# An antibody interface on an archaeal TusA protein

The binder, an antibody Fv, covers two helices and their adjoining loops on an archaeal sulfurtransferase of the TusA family. One helix offers nonpolar side chains alongside basic ones, while the other is rich in both positive and negative charges.

Target: MVEVLDCKGMMCPMPIVQLAKKMRTMKVGDELELLSDDVGSREDVPSWCQRTGNQLVEAKESGGVFSYRIRKLK

Starting design: VH: QVQLKESGPGLVAPSQSLSITCTVSGFPFTDSLDNWIRQPPGKGLEWLGMINSRGKTSYNSALKSRLSITKDNSKSQVFLKMNSLQTDDTARYYCARRDYTEQSDSRKFYWGQGTLVTVSA VL: DIQMTQTTSSLSASLGDRVTISCRASHDIDGFLNWYQQKPDGTLKLLIYYADRLYSGVPSRFSGSGSGTDYSLTISNLEQEDVATYFCQQQYDSTYTFGGGTKLEIK

This is the structural model for those sequences.
Amino acid sequence: MVEVLDCKGMMCPMPIVQLAKKMRTMKVGDELELLSDDVGSREDVPSWCQRTGNQLVEAKESGGVFSYRIRKLK
Amino acid sequence: QVQLKESGPGLVAPSQSLSITCTVSGFPFTDSLDNWIRQPPGKGLEWLGMINSRGKTSYNSALKSRLSITKDNSKSQVFLKMNSLQTDDTARYYCARRDYTEQSDSRKFYWGQGTLVTVSA
Amino acid sequence: DIQMTQTTSSLSASLGDRVTISCRASHDIDGFLNWYQQKPDGTLKLLIYYADRLYSGVPSRFSGSGSGTDYSLTISNLEQEDVATYFCQQQYDSTYTFGGGTKLEIK
């Protein structure tokens, strides 16, 4: 079961800040789903994953809501 | 090319309100994050606030009670209103924009030239 | 709010030098830091975002580094056009505070 981190209503960069905080509590191999309605997340989430060495498994958009499935690798 | 131009009153009396317009030209995207920043003469930059593509705002906490940022996408304009001006609000006021693209992996960021607002009796 | 400190307000260097400008945050900002250049005529440009990502069109002699509370902008092979004031800005919370700036001059 993938835990959902709901960051709808937050302005860039707050969804990424919440992602980083949540990832500190997770184990390597765990996944989460990040939800955002801030269009800046489209650039910021992949950039965060690349910078931190974590995997962006999937990115989806529907109805102005972006969904990112992220796996902790480090 | 995307260009930002601030238009403001120049001179304002103390206790009055400031209204500045940032006009964006040159084929901007509709999805943007728009910022207002000011710089008092001879001093550093002070972030005032921002408005995102959904109209949500965030403000400098020390100034929040005096600030309002709005926008009109149909005119490609962003507005700053600041109430209860004092002489230490004299500054060059800038707008700055992060444009979002659907297919770009590079950031698009633009500054206006700034407009001087002097608060004097 | 997160306070940003640039302890060096003015820096003088020679053409071709390597210079480093420091920026310290009052709280861990996890690399959510930008660098801006303000030319003497007042023109502002973004140089670096996410602490170490070079903005498009910025010369590769500019680089950013740092983590946690301590960040740096490095300019290698200093050129006359690099005479400017450099500002850091945190974007970790919803209030985007600037550092006080570091003025770079050529001696």
């Amino acid at each position: 079961m993938v835990e959902v981190l709901d960051c709808k209503g937050m302005m860039c960069p707050m969804p990424i800040v919440q992602l980083a905080k949540k990832m500190r509590t997770m184990k390597v191999g765990d996944e989460l789903e990040l939800l955002s309605d801030d269009v800046g997340s489209r650039e910021d989430v992949p950039s965060w994953c690349q910078r931190t060495g974590n995997q962006l498994v999937e990115a989806k958009e529907s109805g102005g809501v972006f969904s990112y499935r992220i796996r902790k690798l480090k | 090319q995307v260009q930002l131009k601030e238009s403001g009153p120049g001179l304002v009396a103390p206790s009055q309100s400031l209204s500045i317009t940032c006009t964006v030209s040159g084929f901007p995207f509709t999805d943007s994050l728009d910022n207002w920043i000011r710089q008092p003469p001879g001093k550093g930059l002070e972030w005032l606030g921002m408005i995102n593509s959904r109209g949500k705002t965030s403000y400098n906490s020390a100034l929040k009670s005096r600030l309002s940022i709005t926008k009109d996408n149909s005119k490609s304009q962003v507005f700053l209103k600041m109430n209860s001006l004092q002489t230490d609000d004299t500054a060059r006021y800038y707008c700055a924009r992060r444009d979002y693209t659907e297919q770009s992996d590079s950031r698009k960021f633009y500054w206006g030239q700034g407009t001087l607002v002097t608060v004097s009796a | 709010d997160i306070q940003m400190t640039q302890t060096t307000s003015s820096l003088s260097a020679s053409l071709g030098d390597r210079v480093t400008i420091s920026c310290r945050a009052s709280h861990d900002i996890d690399g959510f830091l930008n660098w801006y250049q303000q030319k003497p005529d007042g023109t502002l440009k973004l140089l670096i975002y996410y602490a170490d990502r070079l903005y498009s069109g910025v010369p590769s002699r500019f680089s950013g580094s740092g983590s946690g509370t301590d960040y740096s902008l490095t300019i290698s092979n200093l050129e006359q056009e690099d005479v400017a004031t450099y500002f850091c800005q945190q974007q970790y919370d919803s209030t985007y505070t600037f550092g006080g700036g570091t003025k770079l001059e050529i001696k």

Structures and outcomes are all computed, with each effect judged by comparing modelled interfaces rather than by measurement. H: and L: mark the binder's heavy and light chains, each numbered sequentially, and unprefixed residues belong to the target. Each mutant is compared with the parent sequence, the best design so far.

## Contacts across both chains

What does H:Asp31→Trp/L:Tyr92→His do? The original residues rest on Val39 and Val17, respectively.

Prediction: Affinity is expected to fall sharply. The binder adopts a different pose, with the tryptophan against Pro13, Ile16, Asp44 and Trp48 and the histidine grazing Met10. The bulky indole may not suit the original arrangement.

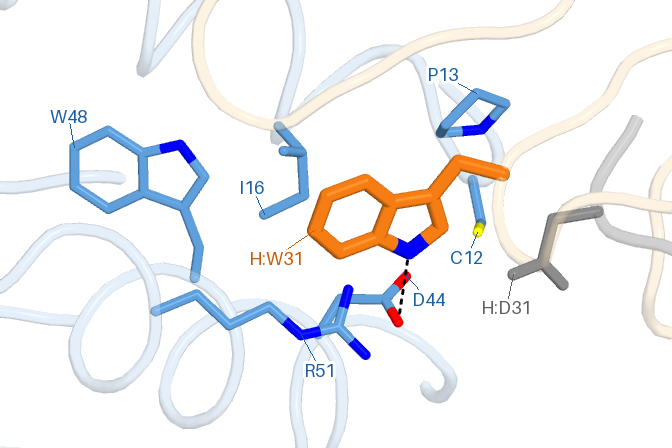
H:Asp31→Trp near Pro13, Ile16 and Trp48, with the parent laid onto the new pose (old side chain gray, new orange, target blue). Only one of the repeated predictions is pictured each time, with dashes for its possible hydrogen bonds; some don't hold up in repeat predictions, and the text doesn't count them.

What follows from H:Lys56→Leu/H:Thr101→Tyr/H:Glu102→Leu/L:Phe32→Met? The lysine hydrogen-bonds to Gly9's backbone and touches Met11, the threonine and glutamate lie by Arg42, and the phenylalanine covers Pro13, Ile16 and Val17.

Prediction: These mutations are expected to reduce affinity greatly. No reliable pose emerges, so the cause cannot be located.

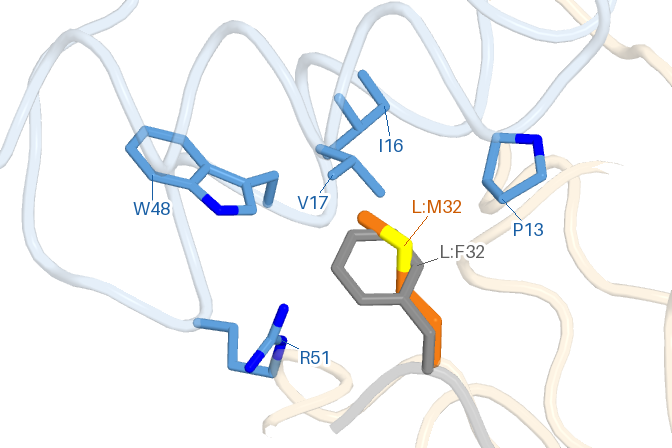
L:Phe32→Met near Pro13, Ile16 and Val17, overlaid on the parent's pose.

How does H:Tyr100→Lys/H:Glu102→Val fare? The tyrosine lies on Val39 and Gly40, the glutamate against Arg42.

Prediction: A large drop in affinity is expected, and the binder's placement becomes uncertain. Lysine may be a poor substitute for a flat ring on this nonpolar patch.

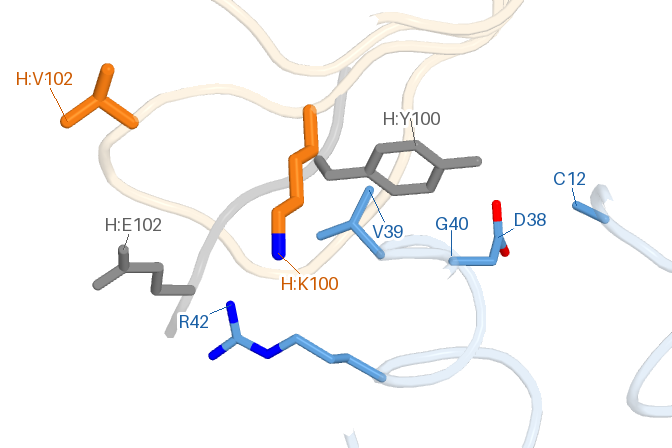
H:Tyr100→Lys/H:Glu102→Val with Val39, Gly40 and Arg42.

What about H:Tyr100→Phe/L:Phe32→Tyr/L:Tyr50→Ile/L:Asp93→Val? Besides the two rings already described, this changes L:Tyr50, which hydrogen-bonds to Asp44 and touches Ser47, and L:Asp93, which skims Pro13 and Met14.

Prediction: Much lower affinity is expected. Without a dependable pose, no single mutation can be blamed.

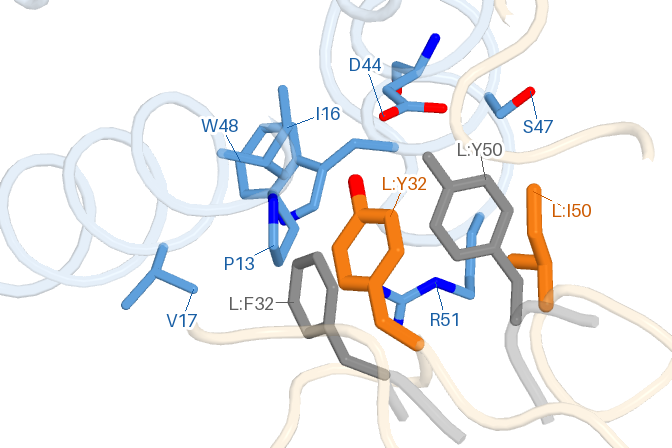
L:Phe32→Tyr/L:Tyr50→Ile near Ile16, Asp44 and Ser47, overlaid on the parent's pose.

## CDR-L3 and the loop around Pro13

How does the interface respond to L:Gln91→Glu/L:Tyr96→Phe? The glutamine grazes Pro13, while the tyrosine packs against it and hydrogen-bonds to Cys12's backbone.

Prediction: The pair is expected to reduce affinity. Phenylalanine keeps the Pro13 contact but cannot make the hydrogen bond, and glutamate brings a possibly costly charge near Pro13 and Val17.

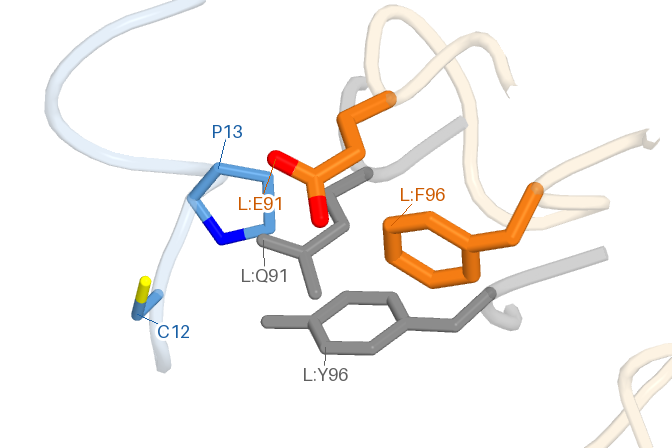
L:Gln91→Glu/L:Tyr96→Phe beside Cys12 and Pro13.

And H:Ser106→Lys/L:Tyr96→Phe? The same tyrosine changes, now with a serine that has no lasting target contact.

Prediction: This mutant is expected to enhance affinity and becomes the parent sequence. L:Phe96 meets Pro13 and Met14, L:Phe32 gains Ala20, and H:Tyr100 gains Glu43. The Cys12 hydrogen bond appears dispensable, though H:Lys106, which makes no steady contact, may contribute indirectly.

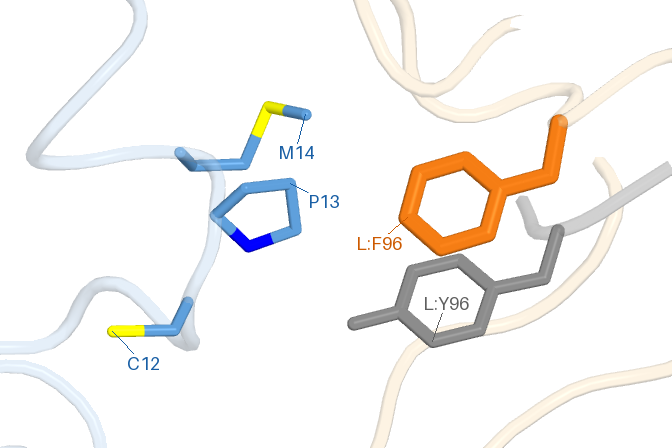
L:Tyr96→Phe with Cys12, Pro13 and Met14.

## CDR-H3 and the charged helix

What is the effect of H:Lys56→Thr/H:Tyr100→Leu/L:Asp28→Ser/L:Tyr50→Lys? In order, the old residues contact Gly9 and Met11; Val39, Gly40 and Glu43; Arg24, by a salt bridge; and Asp44 and Ser47.

Prediction: Affinity is expected to drop steeply, with no trustworthy pose. Removing two rings and a salt bridge together may be too much.

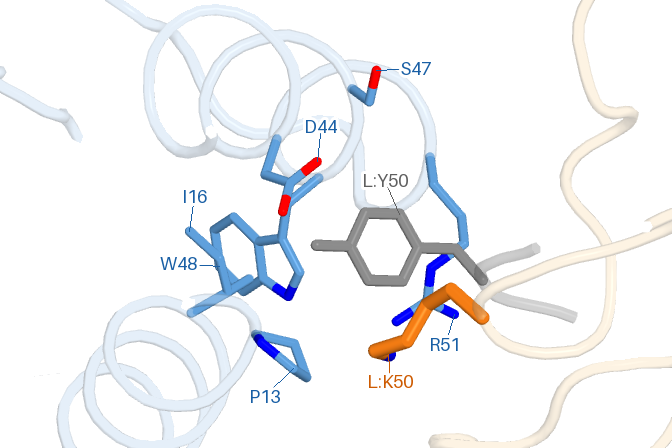
L:Tyr50→Lys near Asp44 and Ser47, overlaid on the parent's pose.

What happens with H:Tyr100→Phe/L:Asp52→Tyr? The tyrosine covers Val39, Gly40 and Glu43, and the aspartate lies against Arg51.

Prediction: Reduced affinity is expected. H:Phe100 retains Val39 and Gly40 but not Glu43. L:Tyr52 still touches Arg51, although losing a negative charge beside that arginine may hurt.

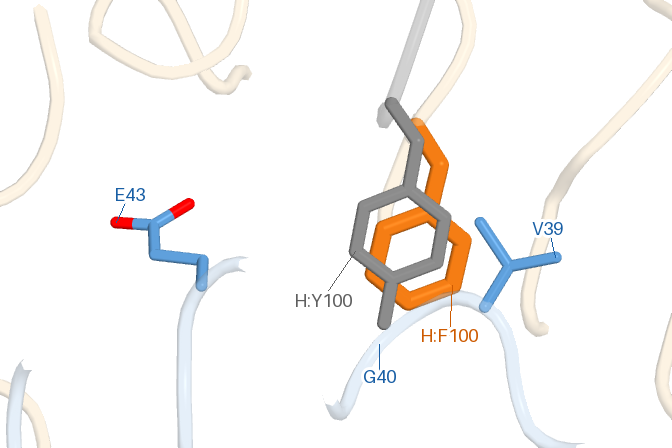
H:Tyr100→Phe with Val39, Gly40 and Glu43.

How does H:Tyr100→Phe/L:Gln91→Glu compare? The same tyrosine is now replaced along with the glutamine resting on Pro13.

Prediction: It is expected to reduce affinity. The pose shifts and L:Glu91 only brushes Pro13. New contacts, including an H:Arg54 salt bridge to Asp37, apparently fail to offset salt bridges lost at Asp44 and Arg24.

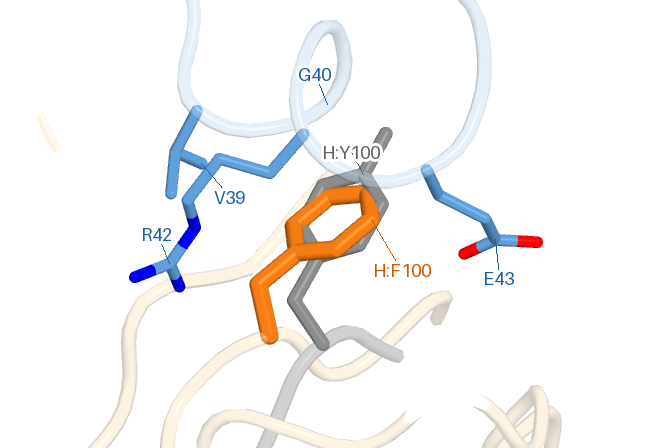
H:Tyr100→Phe with Val39, Gly40, Arg42 and Glu43.

What of H:Asp99→Ile/H:Tyr100→Phe/H:Glu102→Pro/L:Gln91→Glu? This extends the previous pair to an aspartate grazing Glu43 and a glutamate that now lacks steady contact.

Prediction: Enhanced affinity is expected, and all four mutations enter the parent sequence. H:Phe100 packs against Cys12, Gly40 and Glu43, H:Pro102 meets Arg42, and H:Gln103 forms a backbone-to-backbone hydrogen bond with Arg42, although H:Arg107 loses its Asp44 salt bridge.

Comparison with the previous mutant credits isoleucine, proline or both. Proline may stiffen the loop, and removing two acids may ease repulsion from Glu43 and Asp44.

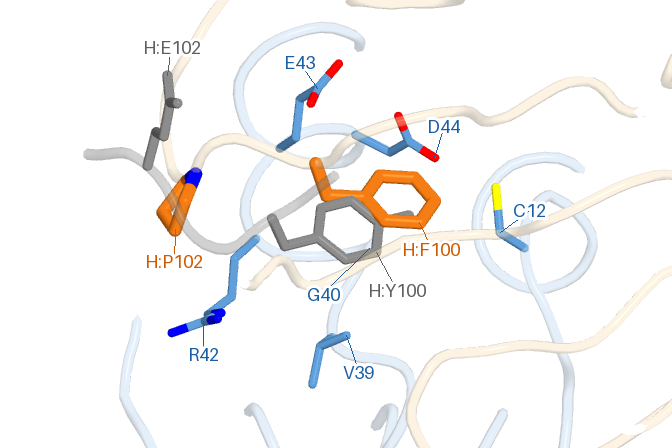
H:Tyr100→Phe/H:Glu102→Pro with Cys12, Gly40, Arg42 and Glu43.

## Nonpolar patches at Ile16 and Cys12

What does H:Asp105→Glu/L:Phe32→Leu change? The aspartate skims Ser47 and Gln50, while the phenylalanine spans Ile16, Val17 and Ala20.

Prediction: The expected loss of affinity is large. Leucine reaches only Ile16, suggesting it is too small for the patch. The glutamate grazes Glu43, and CDR-H3 loses backbone hydrogen bonds to Arg42 and Glu43.

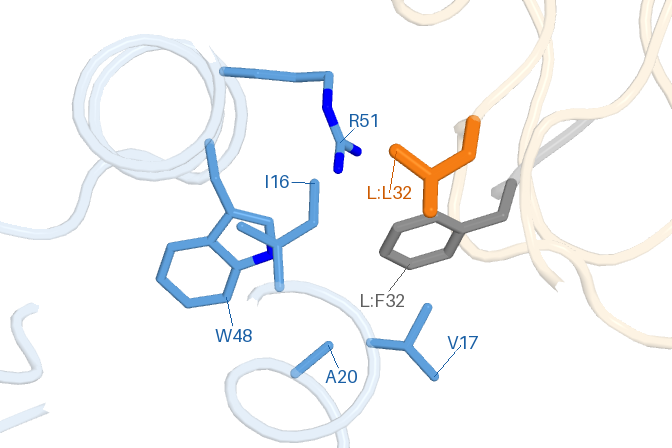
L:Phe32→Leu against Ile16, Val17 and Ala20.

What results from H:Leu33→Phe/L:Arg53→Asn? The leucine touches Cys12, and the arginine sits against the similarly charged Arg51.

Prediction: This pair is expected to reduce affinity severely. The asparagine makes no lasting contact. H:Phe33 spreads over Cys12, Asp38, Val39 and Gly40, perhaps crowding CDR-H3: H:Phe100 leaves Cys12, and H:Pro102 and H:Gln103 release Arg42.

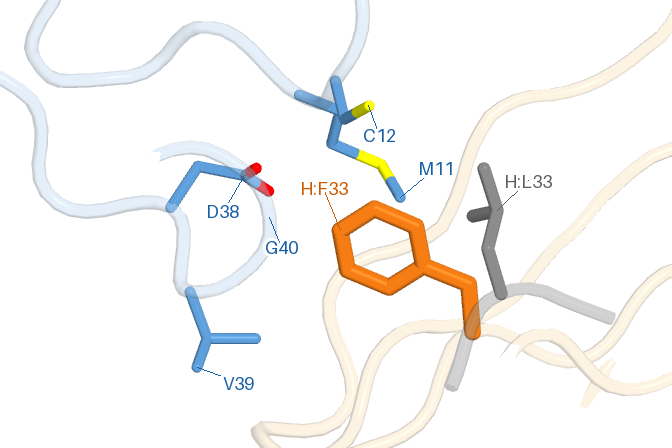
H:Leu33→Phe with Cys12, Asp38, Val39 and Gly40.

How does H:Phe100→Leu/L:Asp28→Tyr perform? The ring covers Cys12, Gly40 and Glu43, and the aspartate pairs with Arg24.

Prediction: Affinity is expected to decline greatly, and the model finds no convincing pose. Losing the ring, the salt bridge or both could be responsible.

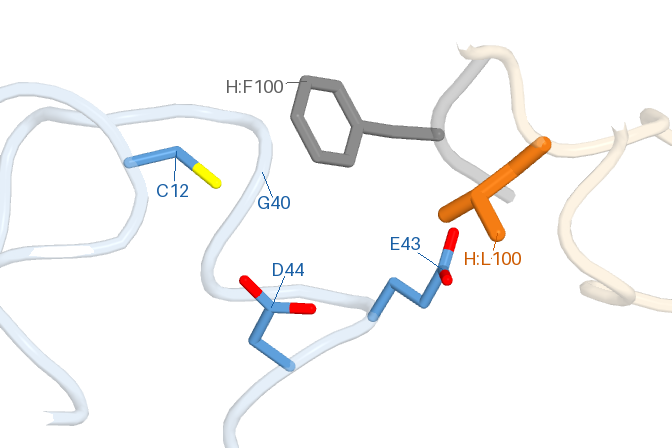
H:Phe100→Leu near Cys12, Gly40 and Glu43, overlaid on the parent's pose.

## The rim and the central rings

What does L:Arg53→Tyr/L:Phe96→Ala bring? The arginine adjoins Arg51, and the phenylalanine rests on Pro13.

Prediction: Lower affinity is expected. Tyrosine only skims Ser47, Gln50 and Arg51, while alanine loses contact with the target. Uncovering Pro13 probably outweighs any relief from charge repulsion.

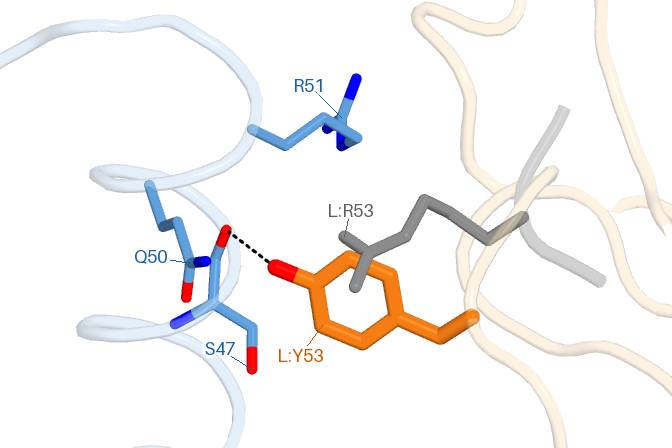
L:Arg53→Tyr beside Ser47, Gln50 and Arg51.

What about H:Asn52→Tyr/L:Arg53→Asp/L:Tyr92→His/L:Ser94→Asn? In order, these positions touch Met11, Arg51, Val17 with Lys21, and, lightly, Met14.

Prediction: The combination is expected to reduce affinity markedly. Its pose is uncertain, so contacts offer no explanation.

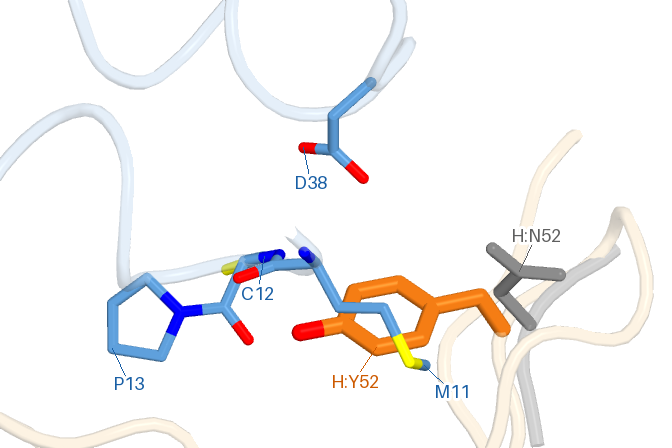
H:Asn52→Tyr near Met11 and Asp38, overlaid on the parent's pose.

Where does H:Asp31→Gln/H:Pro102→Gln lead? The aspartate touches Val39 and forms a salt bridge with Arg42, against which the proline packs.

Prediction: A steep fall in affinity is expected. The pose shifts, H:Gln31 keeps only Val39, and H:Gln102 scarcely reaches Arg42. Loosening both holds on that arginine is the likely cause.

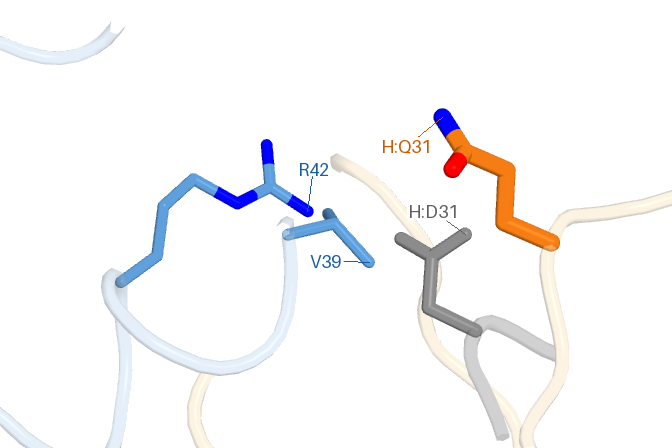
H:Asp31→Gln with Val39 and Arg42.

What is the effect of H:Phe100→Ser/H:Arg107→Tyr? The ring lies across Cys12, Gly40 and Glu43, while the arginine just brushes Glu43.

Prediction: Far weaker affinity is expected, with no reliable pose. Serine is probably too small and polar to replace the ring, though the second mutation may also matter.

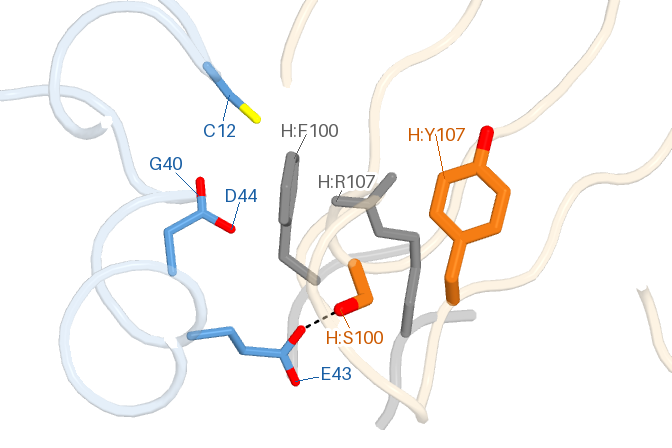
H:Phe100→Ser/H:Arg107→Tyr with Cys12, Gly40, Glu43 and Asp44.

How does H:Arg54→Asn/L:Arg53→Thr fare? The heavy-chain arginine hydrogen-bonds to Asp37's backbone, and the light-chain one lies against Arg51.

Prediction: These mutations are expected to enhance affinity, and both are kept. H:Asn54 preserves the backbone bond, H:Asn52 gains a hydrogen bond to Asp38, and L:Thr53 stays clear of the target. Reduced repulsion from Arg51 may help, but other replacements of L:Arg53 appear in weaker mutants, and neither mutation is tested alone.

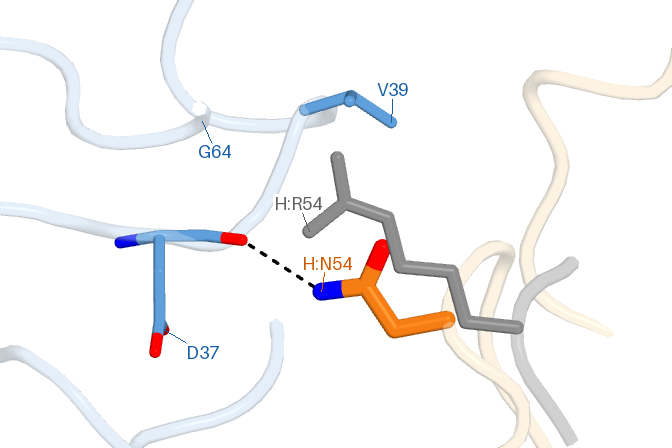
H:Arg54→Asn with Asp37 and Val39.

## The whole interface

This last mutant is the best design overall, with a confidently modelled interface and much higher predicted affinity than the start. It carries H:Arg54→Asn/H:Asp99→Ile/H:Tyr100→Phe/H:Glu102→Pro/H:Ser106→Lys/L:Arg53→Thr/L:Gln91→Glu/L:Tyr96→Phe.

Final design: VH: QVQLKESGPGLVAPSQSLSITCTVSGFPFTDSLDNWIRQPPGKGLEWLGMINSNGKTSYNSALKSRLSITKDNSKSQVFLKMNSLQTDDTARYYCARRIFTPQSDKRKFYWGQGTLVTVSA VL: DIQMTQTTSSLSASLGDRVTISCRASHDIDGFLNWYQQKPDGTLKLLIYYADTLYSGVPSRFSGSGSGTDYSLTISNLEQEDVATYFCQQEYDSTFTFGGGTKLEIK

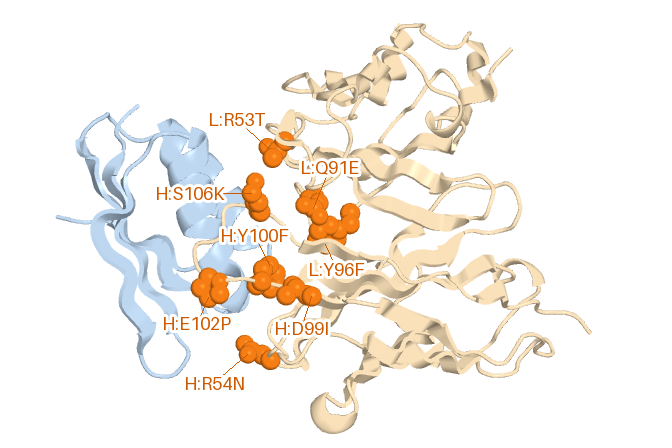
The final complex, with the target pale blue, the binder pale orange and side chains that differ from the start as orange spheres.

The predictions favor aromatic rings on the target's nonpolar patches: H:Phe100 over Cys12 and Gly40, L:Phe32 over Ile16, Val17 and Ala20, L:Phe96 over Pro13 and Met14, and L:Tyr92 against Val17 and Lys21.

Around these, they favor an acid at H:31 and a proline at H:102 to hold Arg42, with the CDR-H3 backbone bonding to Arg42 and Glu43. H:Arg98, never varied, pairs with Glu43 and Asp44. Asparagines at H:52 and H:54 suit Asp38 and Asp37, and a small neutral residue at L:53 avoids placing a positive charge by Arg51.

They disfavor shrinking the central rings, adding bulk at H:31 or H:33, and loosening the hold on Arg42. Because every mutant combines mutations, these preferences are inferences and depend on context, as H:Tyr100→Phe shows by appearing in both weaker and stronger predicted binders.